# Tuning a minibinder against a GntR family regulator

The target, a GntR family transcriptional regulator from Actinomycetes (possibly one domain): MTGRGSPSERLYTTLRAAILNGVFAPEQALKPQELANAEKVSLAVAREALLRLVGEGLATRLPNRGFAVPAVNAERWQQIAEARALTEPVMLRLSIERGGVDWEVRVRAAHHHLARTPPWEPGGAFVSDEWSEAHRQFHRALLEGCGNPVLLDGFDRTWTASELARRWSGAILPERDGPAEHAALEEAALSRDAERAAGLLARHVLHTAQGLTAHKD

The starting 91-residue minibinder: SKLREAFLKYSEAFLKRVDPELRKLAEKYFKQFLRTMERLDKNGDFTFNRVREEFRKMEPSEPDEDKLDKAFLNRLVFQIYIYLRRRLARR

Backbone model:
Amino acid sequence: MTGRGSPSERLYTTLRAAILNGVFAPEQALKPQELANAEKVSLAVAREALLRLVGEGLATRLPNRGFAVPAVNAERWQQIAEARALTEPVMLRLSIERGGVDWEVRVRAAHHHLARTPPWEPGGAFVSDEWSEAHRQFHRALLEGCGNPVLLDGFDRTWTASELARRWSGAILPERDGPAEHAALEEAALSRDAERAAGLLARHVLHTAQGLTAHKD
Amino acid sequence: SKLREAFLKYSEAFLKRVDPELRKLAEKYFKQFLRTMERLDKNGDFTFNRVREEFRKMEPSEPDEDKLDKAFLNRLVFQIYIYLRRRLARR
């Protein structure tokens, strides 16, 4: 790992943040030559970065080797939330069963960091990148006790897919107390109450998605 | 209207959390945002591309409003649009 990163890594990081923060409009073309010129990198570097974003679902391929920002796709976002609600509670049960003191320490540290991270950029208008990362780290820490790298890889992929929806929709909704939900998750997990923790996580995931899609009763 | 109700809820939460300088500027633009988005919704034209097109027509800004980053306003319009679509799509 490099502290400065390769040109491709730096461009990827810049583009990823811009897409997640809504700098580019949905379905907006991401033109490799224009990006290469703007960032003063080669066309090959720009294409490499864009292909990484496609692999993560943060960009889409177009005919003729083009790229675009994904469309707003509420159905897809609901499907991602369903996948998370079905799989992550199972991983959390395994974490509670298998995790030891080192796992407990990581969960407490991640929650403490999240709770102390301001959720908004300076000025208060938009969710901060720092909070978004602390949020990911907390959710991942809860599941890391499962001890199965294949399951964690799956979490990473569905988390990244859900991040677009979360960031574009203003993940912190006025009518929710997200900090209280995270605190309840930590408490249940560390009390080793597997059924309560799993239920809280499933509801937390689905509750976050309700603001993105409608659910019929 | 359903759009108006959702917009006012969003704007109340947003203005409560932003610093005073951004609050003053946002309050000025929120009237325009609501009027435009409500009109597009009534006309069956409430899409992101149409909102973006209309927002570009809302310029120009006063000298003190030139300090407000155009990129910031575009990002804000996008966030509000997505929030409203979620609320309007609920069944």

The binder's fourth helix initially lies across target Asn21, Phe126, Trp168 and Ser169, while its first helix and the following loop meet target Trp120 and Gly123 to Ala125. All structures here are modeled, and every outcome is a prediction rather than a measurement. Each variant is compared with the template, the best design so far. Changes are always in the binder, and target residues are marked as such.

## 1. F78W, Y83F, R86Q

Problem: How do three changes in helix 4 fare?

Solution: The variant ranks lower. Trp78 lacks phenylalanine's contact with target Trp168, and the shorter Gln86 loses arginine's hydrogen bonds to target Ser169. Either loss could matter.

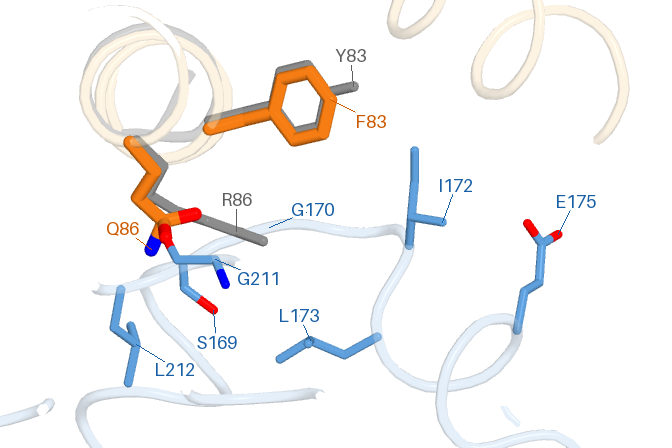
R86Q and Y83F near target Ser169 and Leu212, with old side chains gray, new ones orange and target residues blue. Throughout, dashed lines are the polar contacts of just the one model drawn; the text goes by what most predictions agree on, which may be fewer bonds.

## 2. R17Y, R86L, R90E

Problem: What follows from replacing three arginines in helices 1 and 4?

Solution: Predicted affinity is about unchanged. Tyr17 loses hydrogen bonds to the target backbone, but in a shifted pose Leu86 finds target Val72, Ala74 and Trp77. Nonpolar packing may offset the loss.

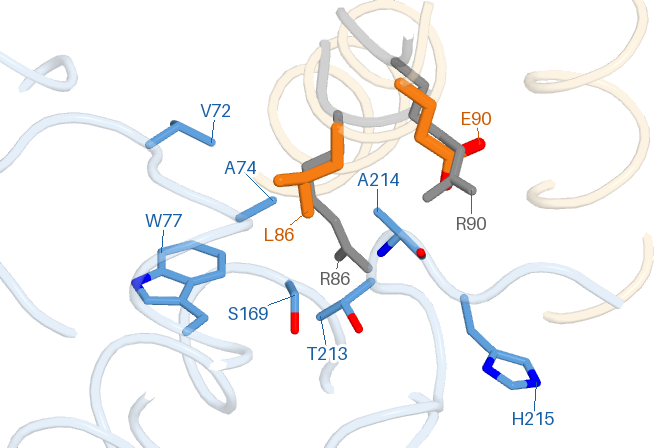
R86L and R90E near target Trp77 and Ala214, with the old binder overlaid on the new pose.

## 3. Q79E, I82F, R90F, R91I

Problem: What do an acid and three hydrophobic residues do near the C-terminus?

Solution: The variant ranks far lower, with no reliable placement on the target. Phe82 may be too bulky where isoleucine meets target Trp168, though the cause is unresolved.

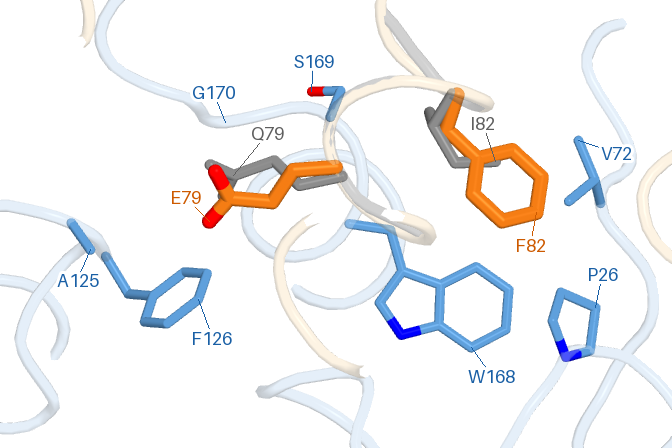
I82F and Q79E near target Phe126 and Trp168, overlaid on the template's pose.

## 4. E5R, I82V, R90S

Problem: How does a charge reversal in helix 1 combine with two smaller residues in helix 4?

Solution: The variant ranks higher and becomes the template. Arg5 makes no lasting contact, and Ser90 only grazes the target. Val82 keeps target Trp168 and Ser169 and adds Trp77, while Gln79 gains target Ser169 and Gly170. Less bulk may let the helix resettle.

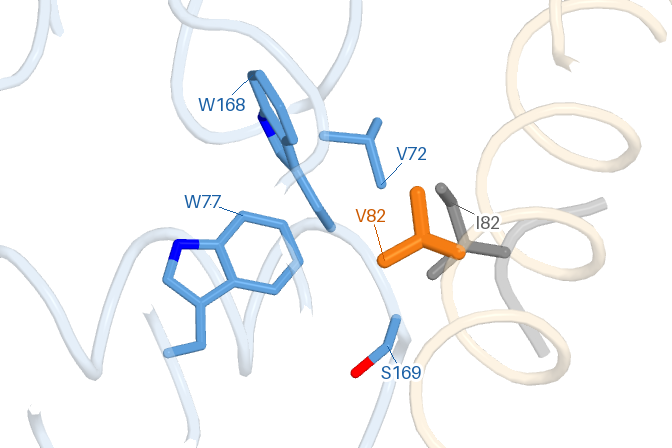
I82V among target Val72, Trp77, Trp168 and Ser169.

## 5. F78N, Q79L, R85A

Problem: What happens when neighboring helix 4 positions swap polarity and Arg85 shrinks?

Solution: The variant is predicted to bind far worse. Asn78 gives up target Trp168 but hydrogen-bonds to the backbone of target Gly22 and Phe24. Leu79 loses glutamine's bond to the target Ala125 backbone, while Ala85 still touches target Val72.

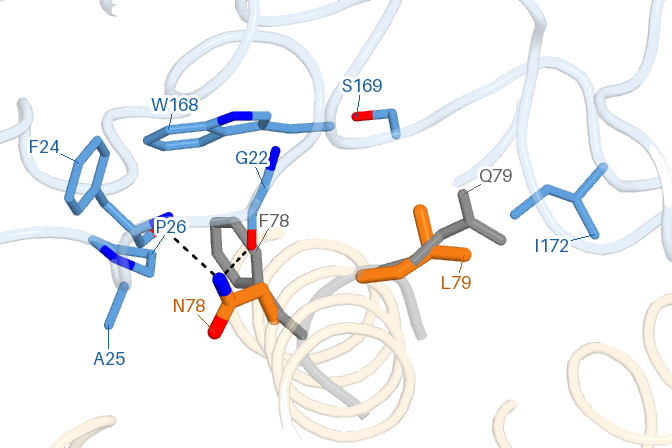
Q79L and F78N near target Gly22, Phe24 and Trp168.

## 6. Q79L, V82S

Problem: Does Leu79 behave differently with serine one turn away?

Solution: This pair also ranks far lower. The model finds no dependable pose, so contacts cannot explain the result.

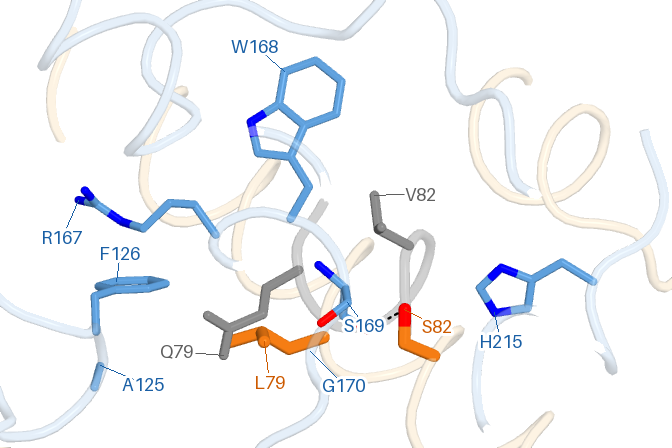
Q79L and V82S near target Phe126, Trp168 and Ser169.

## 7. R17M, F48M, R86Y

Problem: What do uncharged replacements across three helices bring?

Solution: They are expected to reduce affinity. Met48 preserves contact with target Ala25 and Pro26. Met17 and Tyr86 still meet target tryptophans but lose the arginines' hydrogen bonds, a plausible cost.

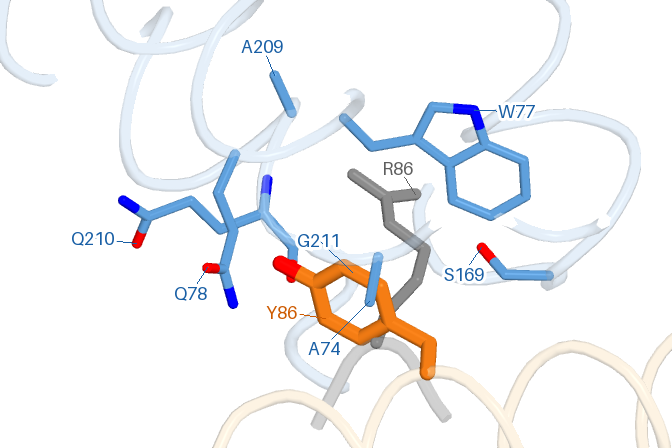
R86Y beside target Ala74 and Trp77.

## 8. K9R, Q79L

Problem: How does Leu79 fare alongside a conservative change in helix 1?

Solution: The ranking falls sharply. Arg9 sits near the like charge of target Arg176. Leu79 touches target Phe126 and Trp168, but its side chain cannot hydrogen-bond. Three poor variants sharing Q79L suggest that this position needs polarity.

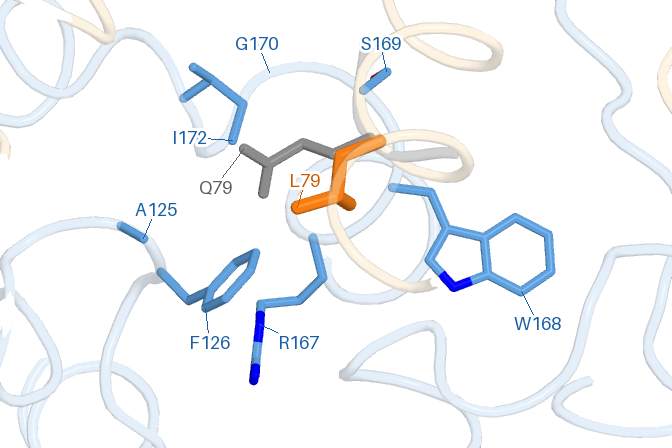
Q79L near target Ala125, Phe126 and Trp168.

## 9. K9I, R17Y, F48L

Problem: What if helices 1 and 3 change while helix 4 stays intact?

Solution: The variant is predicted to bind much worse and has no trustworthy pose. Tyrosine replaces an arginine that bonds to target Gly124 and Ala125, but variant 2 tolerates that change, so blame is uncertain.

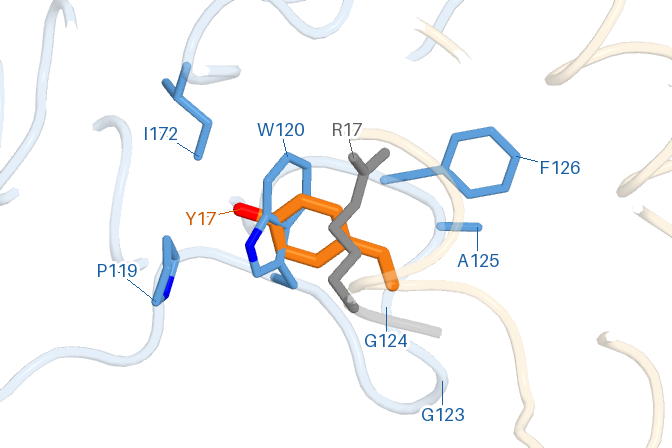
R17Y near target Trp120 and Gly124, overlaid on the template's pose.

## 10. A13S, R75L, F78Y, A89S

Problem: What comes of adding three hydroxyl groups and a leucine in helices 1 and 4?

Solution: The variant ranks far lower, without a clear docking position. The template's Arg75 hydrogen-bonds to target Asn21 and forms a salt bridge with target Glu121. Leucine's side chain can do neither, which may contribute.

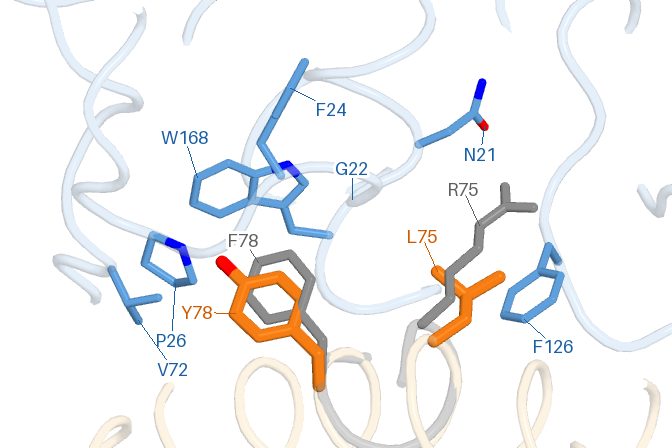
R75L and F78Y near target Asn21 and Trp168, overlaid on the template's pose.

## 11. D19L, R75D, F78E, Q79E

Problem: How do three acids in helix 4 and a loop leucine fare?

Solution: They are expected to reduce affinity greatly, and no convincing complex emerges. Asp75 could repel target Glu121, and burying the other acids near target Phe126 and Trp168 could be costly.

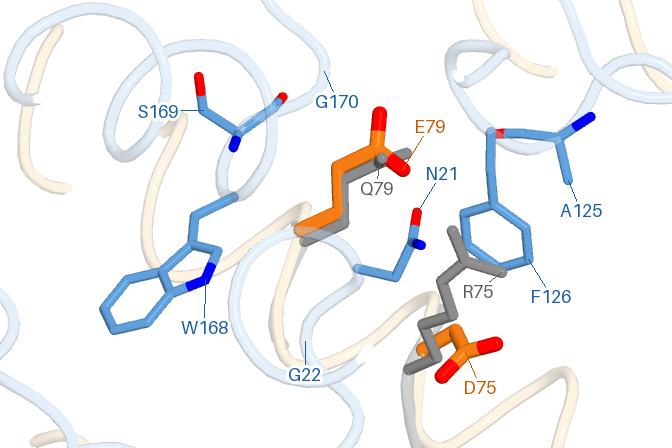
Q79E and R75D near target Asn21 and Phe126, overlaid on the template's pose.

## 12. F78N, V82S, R85A, R86A

Problem: What happens when four helix 4 side chains shrink together?

Solution: The variant is predicted to bind better and becomes the template. Asn78 bonds to the target Gly22 backbone, while Ser82, Ala85 and Ala86 touch target Trp168, Val72 and Trp77, respectively. Arg86's hydrogen bonds vanish, but the pose shifts, bringing Tyr81 to target Pro26 and Arg87 to target Thr213.

The smaller face may fit more closely. Three of these changes appear in variants 5 and 6, which casts further suspicion on Q79L there.

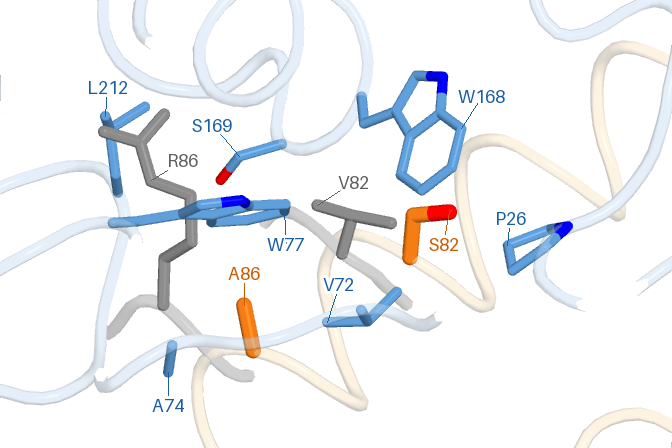
R86A and V82S near target Trp77 and Trp168.

## 13. F48Y, R75A

Problem: What about another alanine in helix 4, with tyrosine in helix 3?

Solution: The variant ranks far lower. Tyr48 keeps target Ala25 and adds Pro26. Ala75 retains only target Phe126, so losing the bonds to target Asn21 and Glu121 is the likelier cause.

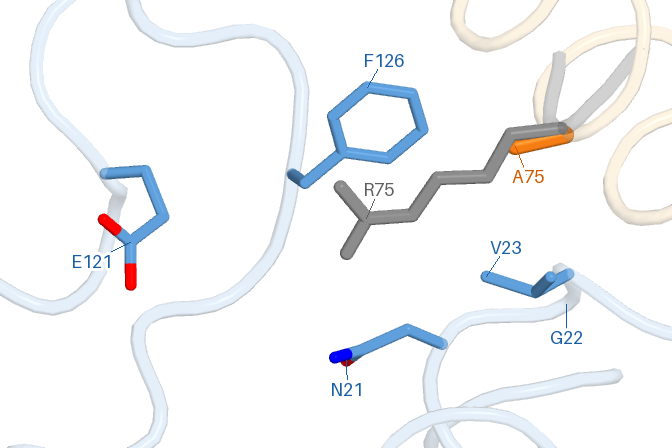
R75A near target Asn21, Glu121 and Phe126.

## 14. N74R, A89Q

Problem: What do two longer polar side chains in helix 4 do?

Solution: They are expected to enhance affinity, and both enter the template. Arg74 loses asparagine's bond to target Val23. However, where alanine only brushes the target, Gln89's amide reaches the backbone of target Val72 and Ala74, probably supplying the gain.

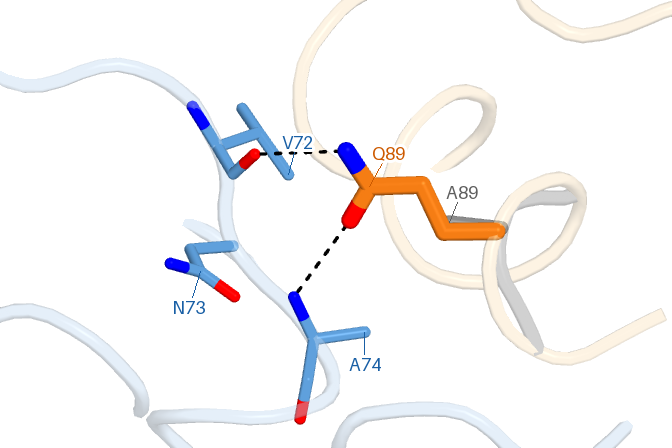
A89Q beside target Val72, Asn73 and Ala74.

## 15. K9Q, F14V, V18H

Problem: How does the design respond to changes in helix 1 and its loop?

Solution: It ranks lower. Val14 still touches target Ala125, but His18 does not, and Gln9 makes only glancing contacts. Arg17 and Asp19 lose bonds to target Ala125 and Gly123, suggesting a looser hold on that loop.

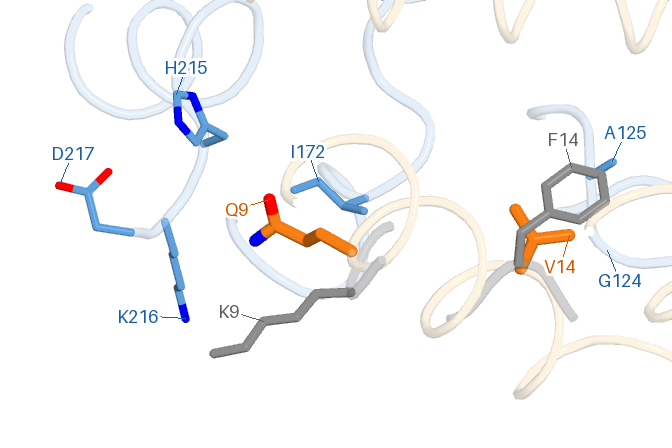
K9Q and F14V near target Ala125 and His215.

## 16. A13S, F14I, R75H, S90E

Problem: Can histidine stand in at position 75 amid three other changes?

Solution: The variant is predicted to bind far worse, and its placement is uncertain. Histidine is shorter than arginine and mostly neutral, so it probably cannot maintain the salt bridge to target Glu121.

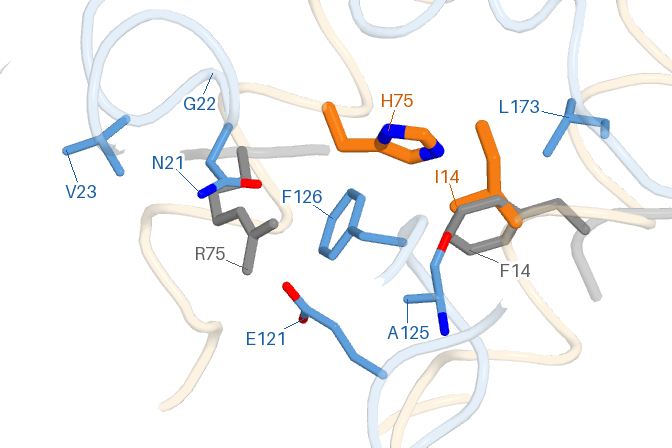
R75H and F14I near target Glu121 and Ala125, overlaid on the template's pose.

## 17. K9R, D41E, R74Q

Problem: What effect do polar swaps in helices 1, 2 and 4 have?

Solution: The ranking is about the same, and the template stays. Positions 9 and 41 remain clear of the target, and Gln74 skims target Gly22 and Val23 as arginine does. This supports Gln89 as the useful change in variant 14.

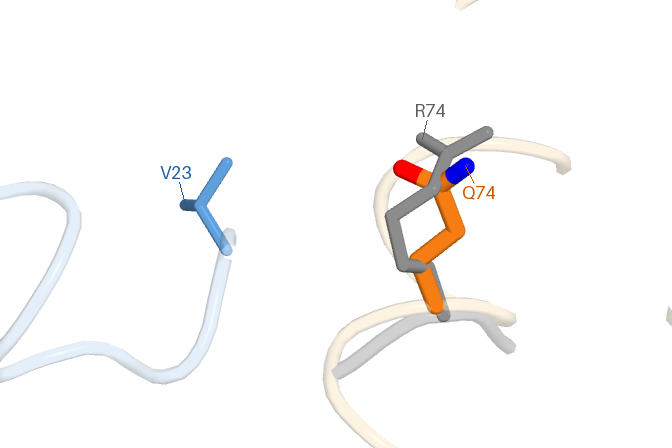
R74Q beside target Val23.

## 18. K9E, L22Q, Q79R, A85R

Problem: How do two arginines in helix 4 combine with changes in helices 1 and 2?

Solution: The variant ranks lower. Arg79 adds backbone bonds to target Leu20 and Asn21, and Arg85 keeps target Val72. Meanwhile, Arg17 and Val18 lose contacts with target Ala125. The extra bulk may disturb the fit, but the contacts do not settle this.

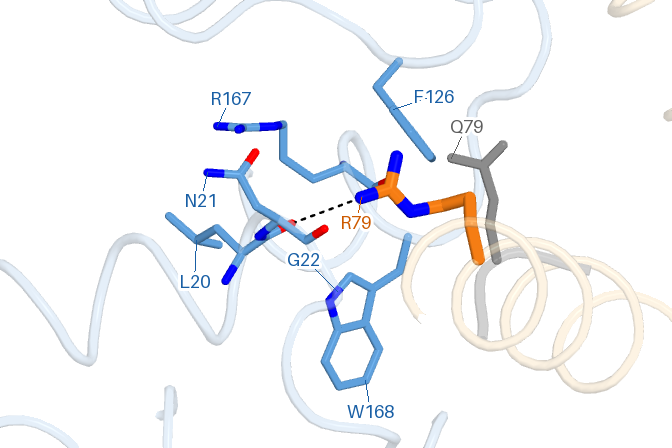
Q79R near target Leu20, Asn21 and Arg167.

## What this target wants

Variant 14 is the best overall and ranks far above the start: SKLRRAFLKYSEAFLKRVDPELRKLAEKYFKQFLRTMERLDKNGDFTFNRVREEFRKMEPSEPDEDKLDKAFLRRLVNQIYSYLAARLQSR

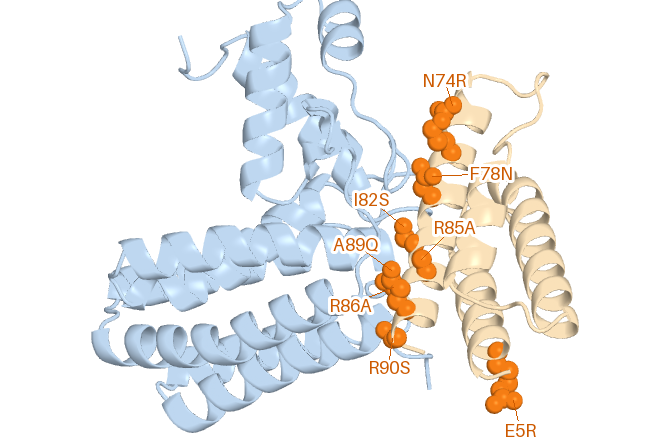
The final complex, with the target pale blue, the binder pale orange and changed side chains as orange spheres.

The predictions favor an interface led by helix 4. Arg75 supplies reach and positive charge for target Asn21 and Glu121, and Gln79 offers a neutral amide beside target Phe126 and the Arg167 backbone. Small residues at 82, 85 and 86, introduced together with Asn78, suit target Trp168, Val72 and Trp77. Asn78, Arg87 and Gln89 hydrogen-bond to the target backbone, while Phe14 and Arg17 through Asp19 hold the loop around target Gly124.

The modeled results argue against replacing Arg75, putting leucine or glutamate at 79, or adding bulk at 82. Because every variant combines changes, these preferences remain inferences.